Biochemist: The target is the ascorbate-specific PTS system EIIB component from the Terrabacteria group.

Target sequence: MKQIKPKLKVLTVCGVGMGSSLILKMTVEDALREAKIDAIVEHSDLSSVKSMSPDIIVAQSMHATEVVGYAPVVISITNFLDKEFVKQEALRLLKEQGWISD

Starting nanobody, numbered sequentially along the chain: QVQLVESGGGLVQAGGSLRLSCAASGIIFSEYVVGWYRQAPGKERELVAGIEPEDGQAYYADSVKGRFTISRDNAKNTVYLQMNSLKPEDTAVYYCAALDDEDTRQKYWGQGTQVTVSS

Predicted structure:
Amino acid sequence: MKQIKPKLKVLTVCGVGMGSSLILKMTVEDALREAKIDAIVEHSDLSSVKSMSPDIIVAQSMHATEVVGYAPVVISITNFLDKEFVKQEALRLLKEQGWISD
Amino acid sequence: QVQLVESGGGLVQAGGSLRLSCAASGIIFSEYVVGWYRQAPGKERELVAGIEPEDGQAYYADSVKGRFTISRDNAKNTVYLQMNSLKPEDTAVYYCAALDDEDTRQKYWGQGTQVTVSS
Repeated sequence: MKQIKPKLKVLTVCGVGMGSSLILKMTVEDALREAKIDAIVEHSDLSSVKSMSPDIIVAQSMHATEVVGYAPVVISITNFLDKEFVKQEALRLLKEQGWISD
Repeated sequence: QVQLVESGGGLVQAGGSLRLSCAASGIIFSEYVVGWYRQAPGKERELVAGIEPEDGQAYYADSVKGRFTISRDNAKNTVYLQMNSLKPEDTAVYYCAALDDEDTRQKYWGQGTQVTVSS
């Protein structure tokens, strides 16, 4: 795997409550590290995400439609601890975006 | 100094139960997101359960959902992981970790406790 766009900016978003964004951040960090994707992961509330210009948003499924268009890549997640789902979706979507290649 | 100390690990037969404890000093655990990770030999560690501050929402990996329960006792500054219906695949060192809501880059880790599930 070759990474075309380095140092990707990733935001985790749950809307309300910083605790759930922190838990999701932990999972996303582990998933991206395991996939060997060079990224910086930060948690964010919904009101701040647009101004931060992220490359990737990982959002709770109930909020995913609210952040469409706020980043080129949006991953919708239902189980915040599903590291494998995040890994597989990131690999798929980043390849589609042209930011990683086989 | 912040210190997290896990206990309650051991050897158990498949189908059995264990309760892990994580006692904290130097922080007020109720103010932290707390997670239980596990790491089997030769594998990446994985987050299996997490709990929000102030007895908030708990979250579980699909592999343990319905079998494991995370909880806190704020009076004892302690977080627990009740593990039921244990499987050989649950064999790992289990670690507790705390994230500060105000400084999300800071993580505190325990030393780990070994859980071994025999078939």

Structural biologist: All structures and binding effects here are computed, and only experiments could confirm them.

Biochemist: The first trial makes the replacements V33N, Y59M and T104L in the nanobody. What happens?

Structural biologist: Predicted affinity decreases sharply, so the starting design remains our reference. In it, Val33 of CDR1 packs against target Gly19, Leu22 and Ile23, Tyr59 of CDR2 against Ser20, Ile23 and Phe80, and Thr104 of CDR3 against Leu22 and His43. The variant has no reliable pose, and the three effects cannot be separated.

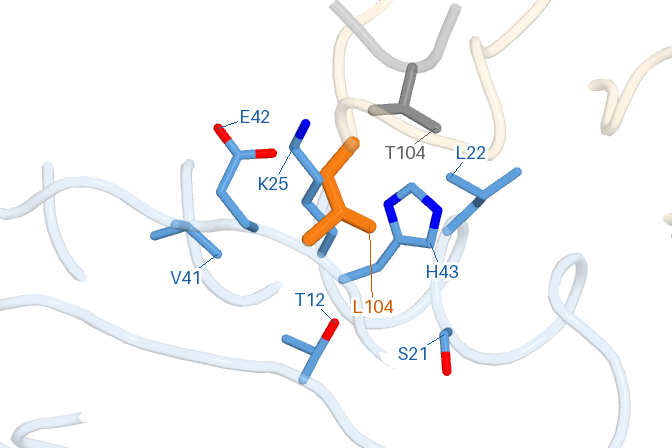
T104L overlaid on the reference pose near target Leu22, Lys25 and His43, with the old side chain gray, the new one orange and target residues blue. Only one of the repeated predictions is pictured each time, with dashes for its possible hydrogen bonds; the text follows the consensus of the predictions, so the two can differ.

Biochemist: What about L99R, D100R and T104S, all in CDR3?

Structural biologist: They bring a predicted gain and form the new reference. Arg99 keeps leucine's packing on target Leu22 and Met26 and adds a salt bridge to Glu29, despite the like charge of Lys25 nearby. Arg100 only grazes Leu22, while Ser104 gives up threonine's contacts, including a backbone hydrogen bond with Lys25. The bridge plausibly helps, but is not tested alone here.

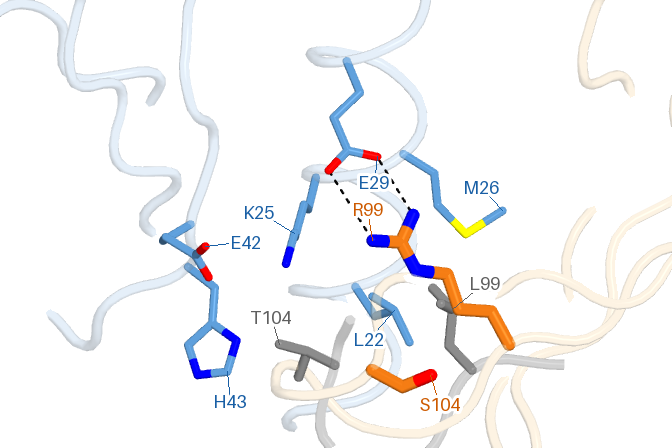
L99R and T104S beside target Leu22, Lys25, Met26 and Glu29.

Biochemist: How do E52Y and Y59L in CDR2 fare?

Structural biologist: The pair is predicted to destabilize the complex severely. The reference's Glu52 hydrogen-bonds to target Ser20, and Tyr59 packs on that same residue. Changing both may disrupt this patch, though no credible pose emerges to show it.

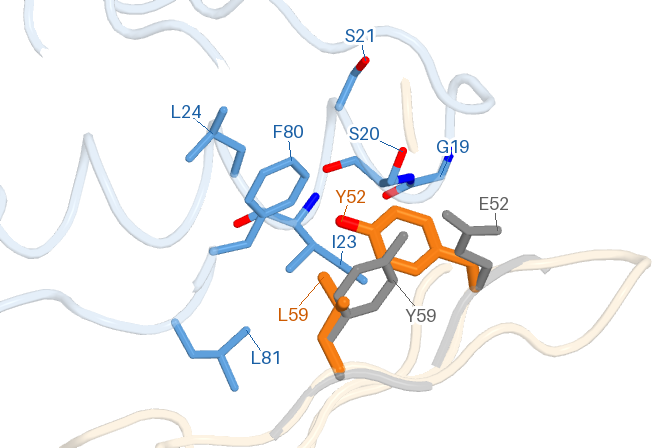
E52Y and Y59L overlaid on the reference pose near target Ser20, Ile23 and Phe80.

Biochemist: And reversing a charge with R99E?

Structural biologist: Predicted affinity decreases. Glu99 forms a salt bridge with target Lys25, but sits near the like-charged Glu29 and no longer packs on Met26. Although framework Arg45 gains a bridge to target Asp30, arginine seems the better fit at 99, perhaps because its longer chain combines packing with charge pairing.

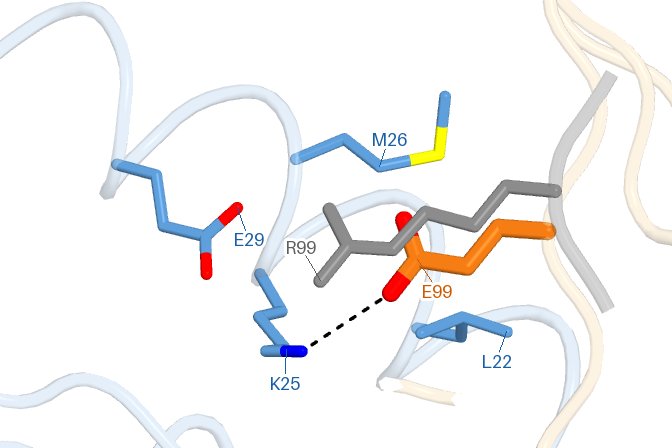
R99E among target Leu22, Lys25, Met26 and Glu29.

Biochemist: What do G50L and I51R do in CDR2?

Structural biologist: They cause a large predicted loss. In the reference, Gly50 and Ile51 just brush target Ile23, and Gly50 also Leu81. There may be little room for a side chain at 50, but the variant's placement is too uncertain to tell.

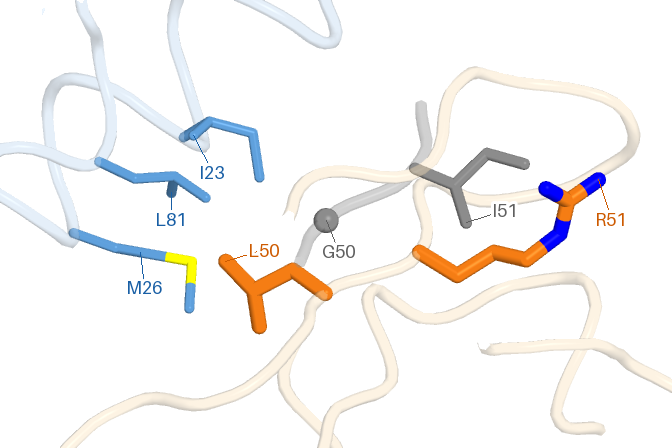
G50L and I51R near target Ile23, Met26 and Leu81.

Biochemist: Suppose we combine P53T and R99Y?

Structural biologist: That is predicted to diminish binding greatly. Tyr99 still packs on target Leu22 and Met26 and hydrogen-bonds to Lys25, but the Glu29 salt bridge is gone. Thr53 loses proline's faint contact with Gly19. The missing bridge is a reasonable suspect, although the CDR2 change may contribute.

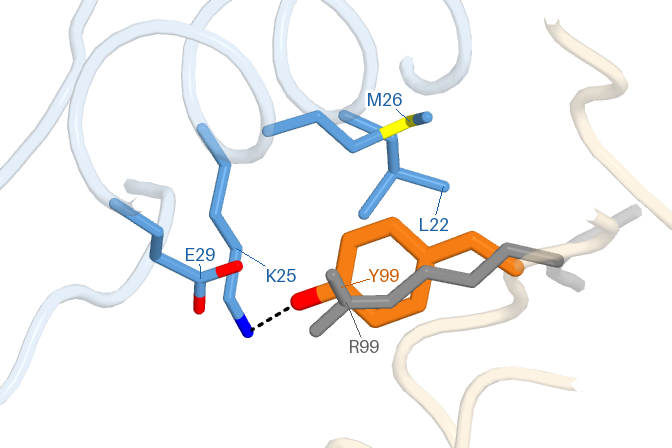
R99Y beside target Leu22, Lys25, Met26 and Glu29.

Biochemist: What follows from G50S, Y59F and D101T?

Structural biologist: Predicted affinity decreases steeply, and the model cannot place the nanobody with confidence. The replacements look mild: a small side chain beside target Ile23, a hydroxyl removed from the ring against Ser20, and a swap in CDR3 that neutralizes a charge at the edge of Leu22. The old contacts do not single out a cause.

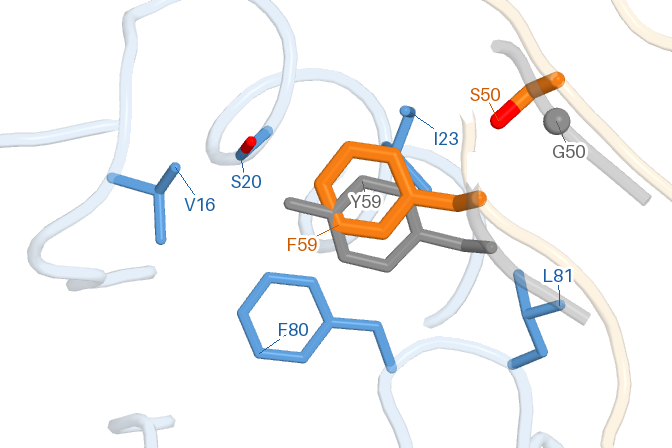
Y59F and G50S near target Ser20, Ile23, Phe80 and Leu81.

Biochemist: And G50D with E52D and R99Y?

Structural biologist: A large predicted loss, without a dependable pose. Asp50 would put a charge by the target's nonpolar Ile23 and Leu81, Asp52 shortens the side chain that reaches Ser20, and Tyr99 cannot form a salt bridge with Glu29. Their individual effects are unresolved.

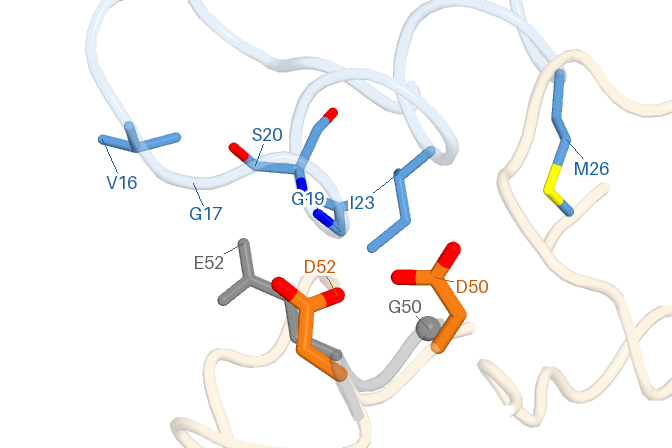
E52D and G50D overlaid on the reference pose near target Gly19, Ser20 and Ile23.

Biochemist: How about V33Y, P53L and D101Y?

Structural biologist: These are predicted to destabilize the complex greatly. Val33 already lies against the target helix at Gly19, Leu22, Ile23 and Met26, so a tyrosine may crowd it. Pro53 and Asp101 make only marginal contacts. With no trustworthy pose, crowding remains a guess.

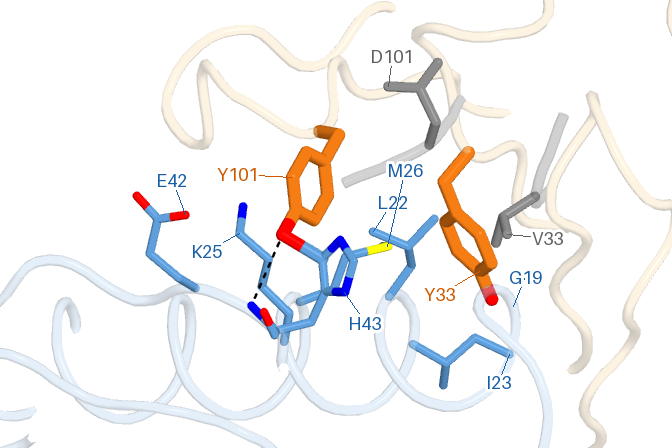
V33Y and D101Y near target Gly19, Leu22, Ile23 and His43.

Biochemist: What does E102R do by itself in CDR3?

Structural biologist: Predicted affinity is essentially unchanged, and the reference stays. Glu102 has no stable target contact, whereas Arg102 packs on target His43. Meanwhile, the nanobody's Tyr59 loses its packing on Ser20, so the changes may offset each other.

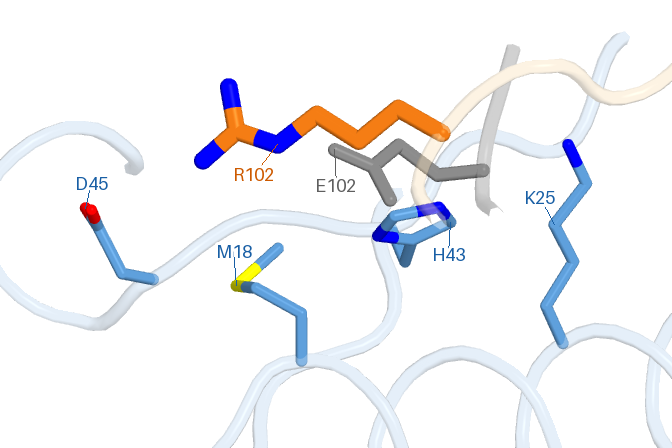
E102R near target Met18, His43 and Asp45.

Biochemist: What happens with E52D and P53D?

Structural biologist: Predicted affinity increases, and this becomes the reference. Asp52 keeps its packing on target Gly19 but loses glutamate's hydrogen bonds to Ser20, while Asp53, like proline, hardly reaches Gly19. Elsewhere in the nanobody, Tyr59 now hydrogen-bonds to Ser20, Glu54 packs on Gly17 and Asp101 hydrogen-bonds to His43. The benefit may therefore come indirectly, from the loops settling differently.

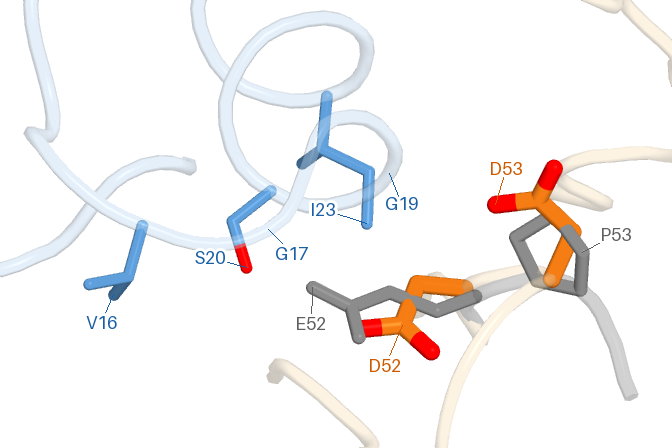
E52D and P53D beside target Gly17, Gly19 and Ser20.

Biochemist: And R99D, D101K and S104W?

Structural biologist: Together they are predicted to diminish binding severely, and no convincing pose remains. Asp99 would turn the salt bridge with target Glu29 into a meeting of like charges. Lys101 replaces the hydrogen-bond partner of His43, and Trp104 adds bulk near Lys25. Any of these could matter.

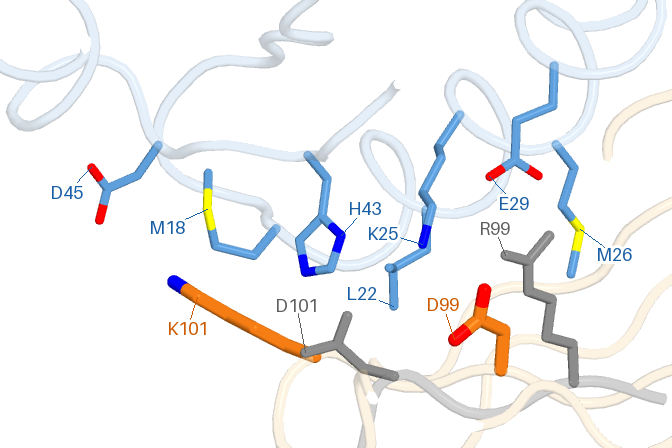
R99D and D101K near target Lys25, Glu29 and His43.

Biochemist: What about D101V alone?

Structural biologist: It is predicted to boost binding strongly and is carried forward as the reference. Asp101 hydrogen-bonds to target His43; Val101 makes a backbone hydrogen bond with that residue and adds packing on Met18. The nanobody's Ser104 also comes to rest against Leu22, though Glu54 leaves Gly17. Valine probably suits this spot because it covers nonpolar surface without the cost of stripping water from a carboxylate.

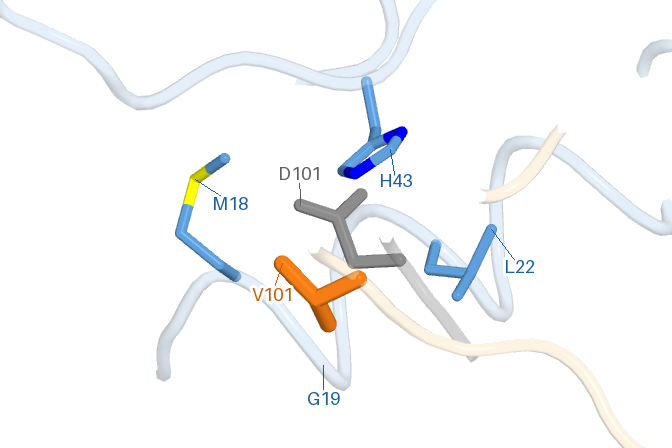
D101V beside target Met18, Leu22 and His43.

Biochemist: How does the reference respond to V33A, G50N and K107S?

Structural biologist: With a large predicted loss and no reliable pose. Ala33 would offer less surface to target Gly19, Leu22 and Ile23, and Asn50 adds a polar group beside Ile23 and Leu81. Lys107 in CDR3 has no lasting target contact in this reference, which makes it a less obvious suspect.

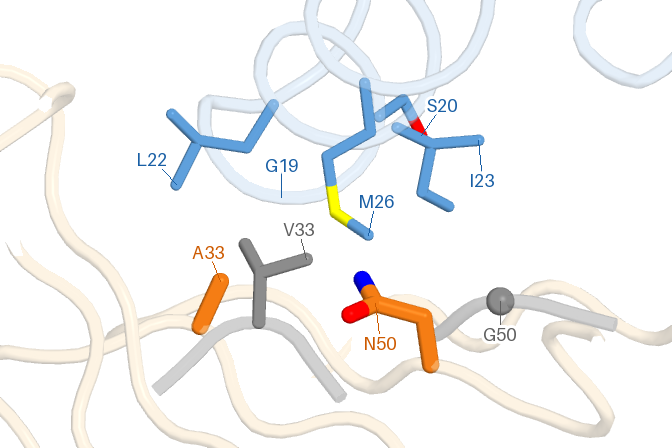
V33A and G50N near target Gly19, Leu22 and Ile23.

Biochemist: What comes of G50H, I51N and D53G?

Structural biologist: Predicted affinity decreases drastically, and the binding arrangement becomes uncertain. The original residues only skim target Ile23, Leu81 and Gly19, so lost contacts explain little. Bulk at 50 or an altered CDR2 shape may be responsible.

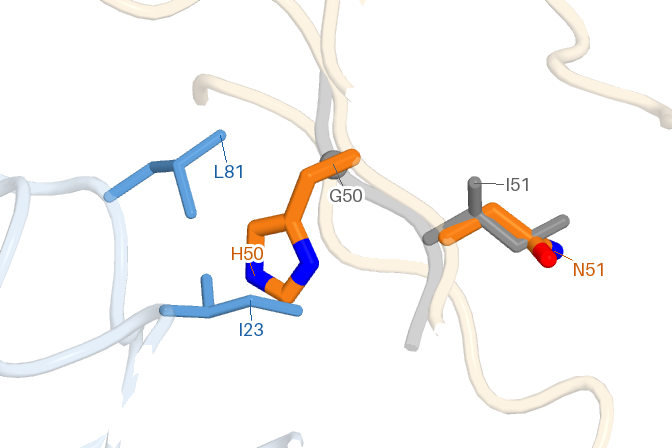
G50H and I51N overlaid on the reference pose near target Ile23 and Leu81.

Biochemist: And Q57I in CDR2, with R99L and R100S?

Structural biologist: The combination is predicted to destabilize the complex considerably. Leu99 retains packing on target Leu22 and Met26 but forfeits the Glu29 salt bridge. Ser100 grazes Leu22 as arginine does, Ile57 loses a faint contact with Ser20, and Ser104 comes off Leu22. This fits a role for the bridge without isolating it.

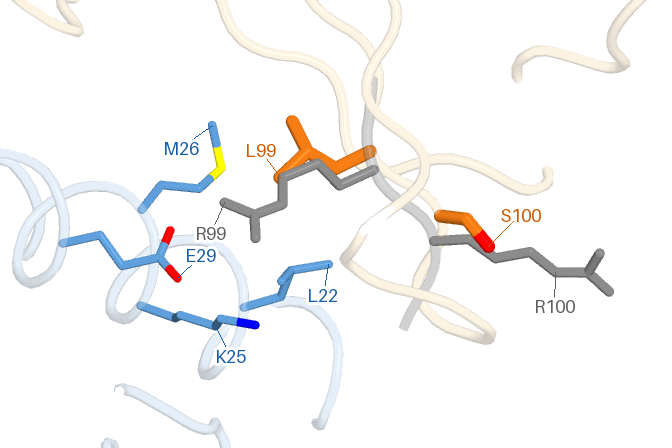
R99L and R100S beside target Leu22, Met26 and Glu29.

Biochemist: What is the effect of Y59M, S104Y and K107H?

Structural biologist: A large predicted loss. Met59 preserves packing on target Ser20, Ile23 and Phe80, but not tyrosine's hydrogen bond to Ser20. Tyr104 trades serine's Leu22 contact and Lys25 hydrogen bond for packing on Lys25, Glu42 and His43 and a hydrogen bond to Glu42. His107, like lysine, stays clear of the target. The new contacts apparently do not compensate for those lost.

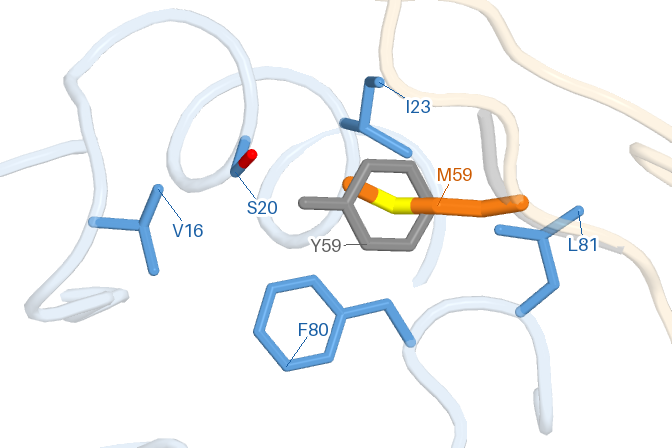
Y59M against target Ser20, Ile23 and Phe80.

Biochemist: How do V33I, G50E and Y59R turn out?

Structural biologist: They are predicted to diminish binding sharply. Val33, Gly50 and Tyr59 all border target Ile23, and the variant adds bulk and charges around it. That seems a poor match for a nonpolar patch, but there is no dependable pose to check.

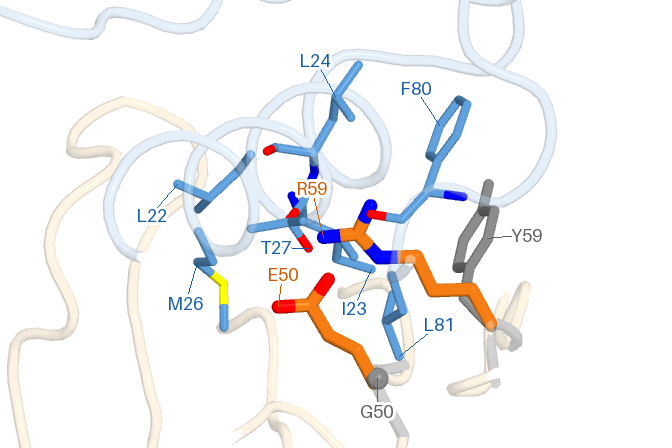
Y59R and G50E overlaid on the reference pose near target Ile23, Phe80 and Leu81.

Biochemist: And V33I paired with Q57L?

Structural biologist: Predicted affinity decreases, so the reference stands. Ile33 keeps valine's contacts with target Gly19, Leu22 and Ile23 and also reaches Met26. Leu57 packs on Val16, where glutamine only brushes Ser20. The contacts do not explain the loss, a reminder that more packing need not mean a better fit.

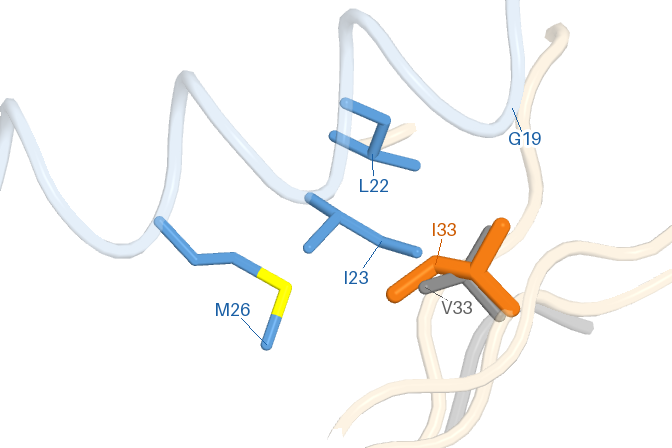
V33I against target Gly19, Leu22, Ile23 and Met26.

Biochemist: Which design is best overall?

Structural biologist: The reference established by D101V, which also carries E52D, P53D, L99R, D100R and T104S. It has a confidently modelled interface and a large predicted gain over the start.

Its sequence is: QVQLVESGGGLVQAGGSLRLSCAASGIIFSEYVVGWYRQAPGKERELVAGIDDEDGQAYYADSVKGRFTISRDNAKNTVYLQMNSLKPEDTAVYYCAARRVEDSRQKYWGQGTQVTVSS

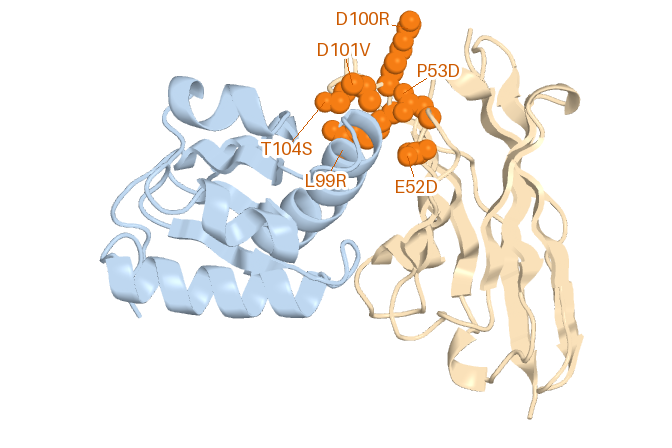
The final complex, with the target pale blue, the nanobody pale orange and side chains that differ from the start as orange spheres.

Biochemist: So what does this target want from a binder?

Structural biologist: The predictions favor close nonpolar packing along the target's Met18 to Met26 stretch, with polar partners around it. In CDR3, that means a compact hydrophobic residue at 101 against Met18, the best-isolated gain, and arginine at 99, lying across Leu22 and Met26 to pair with Glu29. A small serine at 104 fits beside Leu22 and Lys25.

They also favor valine at 33 against the helix, aspartates at 52 and 53 as a pair, and tyrosine at 59, whose ring covers Ile23 and Phe80 while it hydrogen-bonds to Ser20. The unchanged framework supports these, with Tyr37 and Leu47 on target Met26, and Tyr60 and Asp62 hydrogen-bonding to Asn79.

They disfavor an acidic residue at 99 and, more tentatively, any side chain at 50 or replacement of Val33 or Tyr59, since those positions change only in combination with others.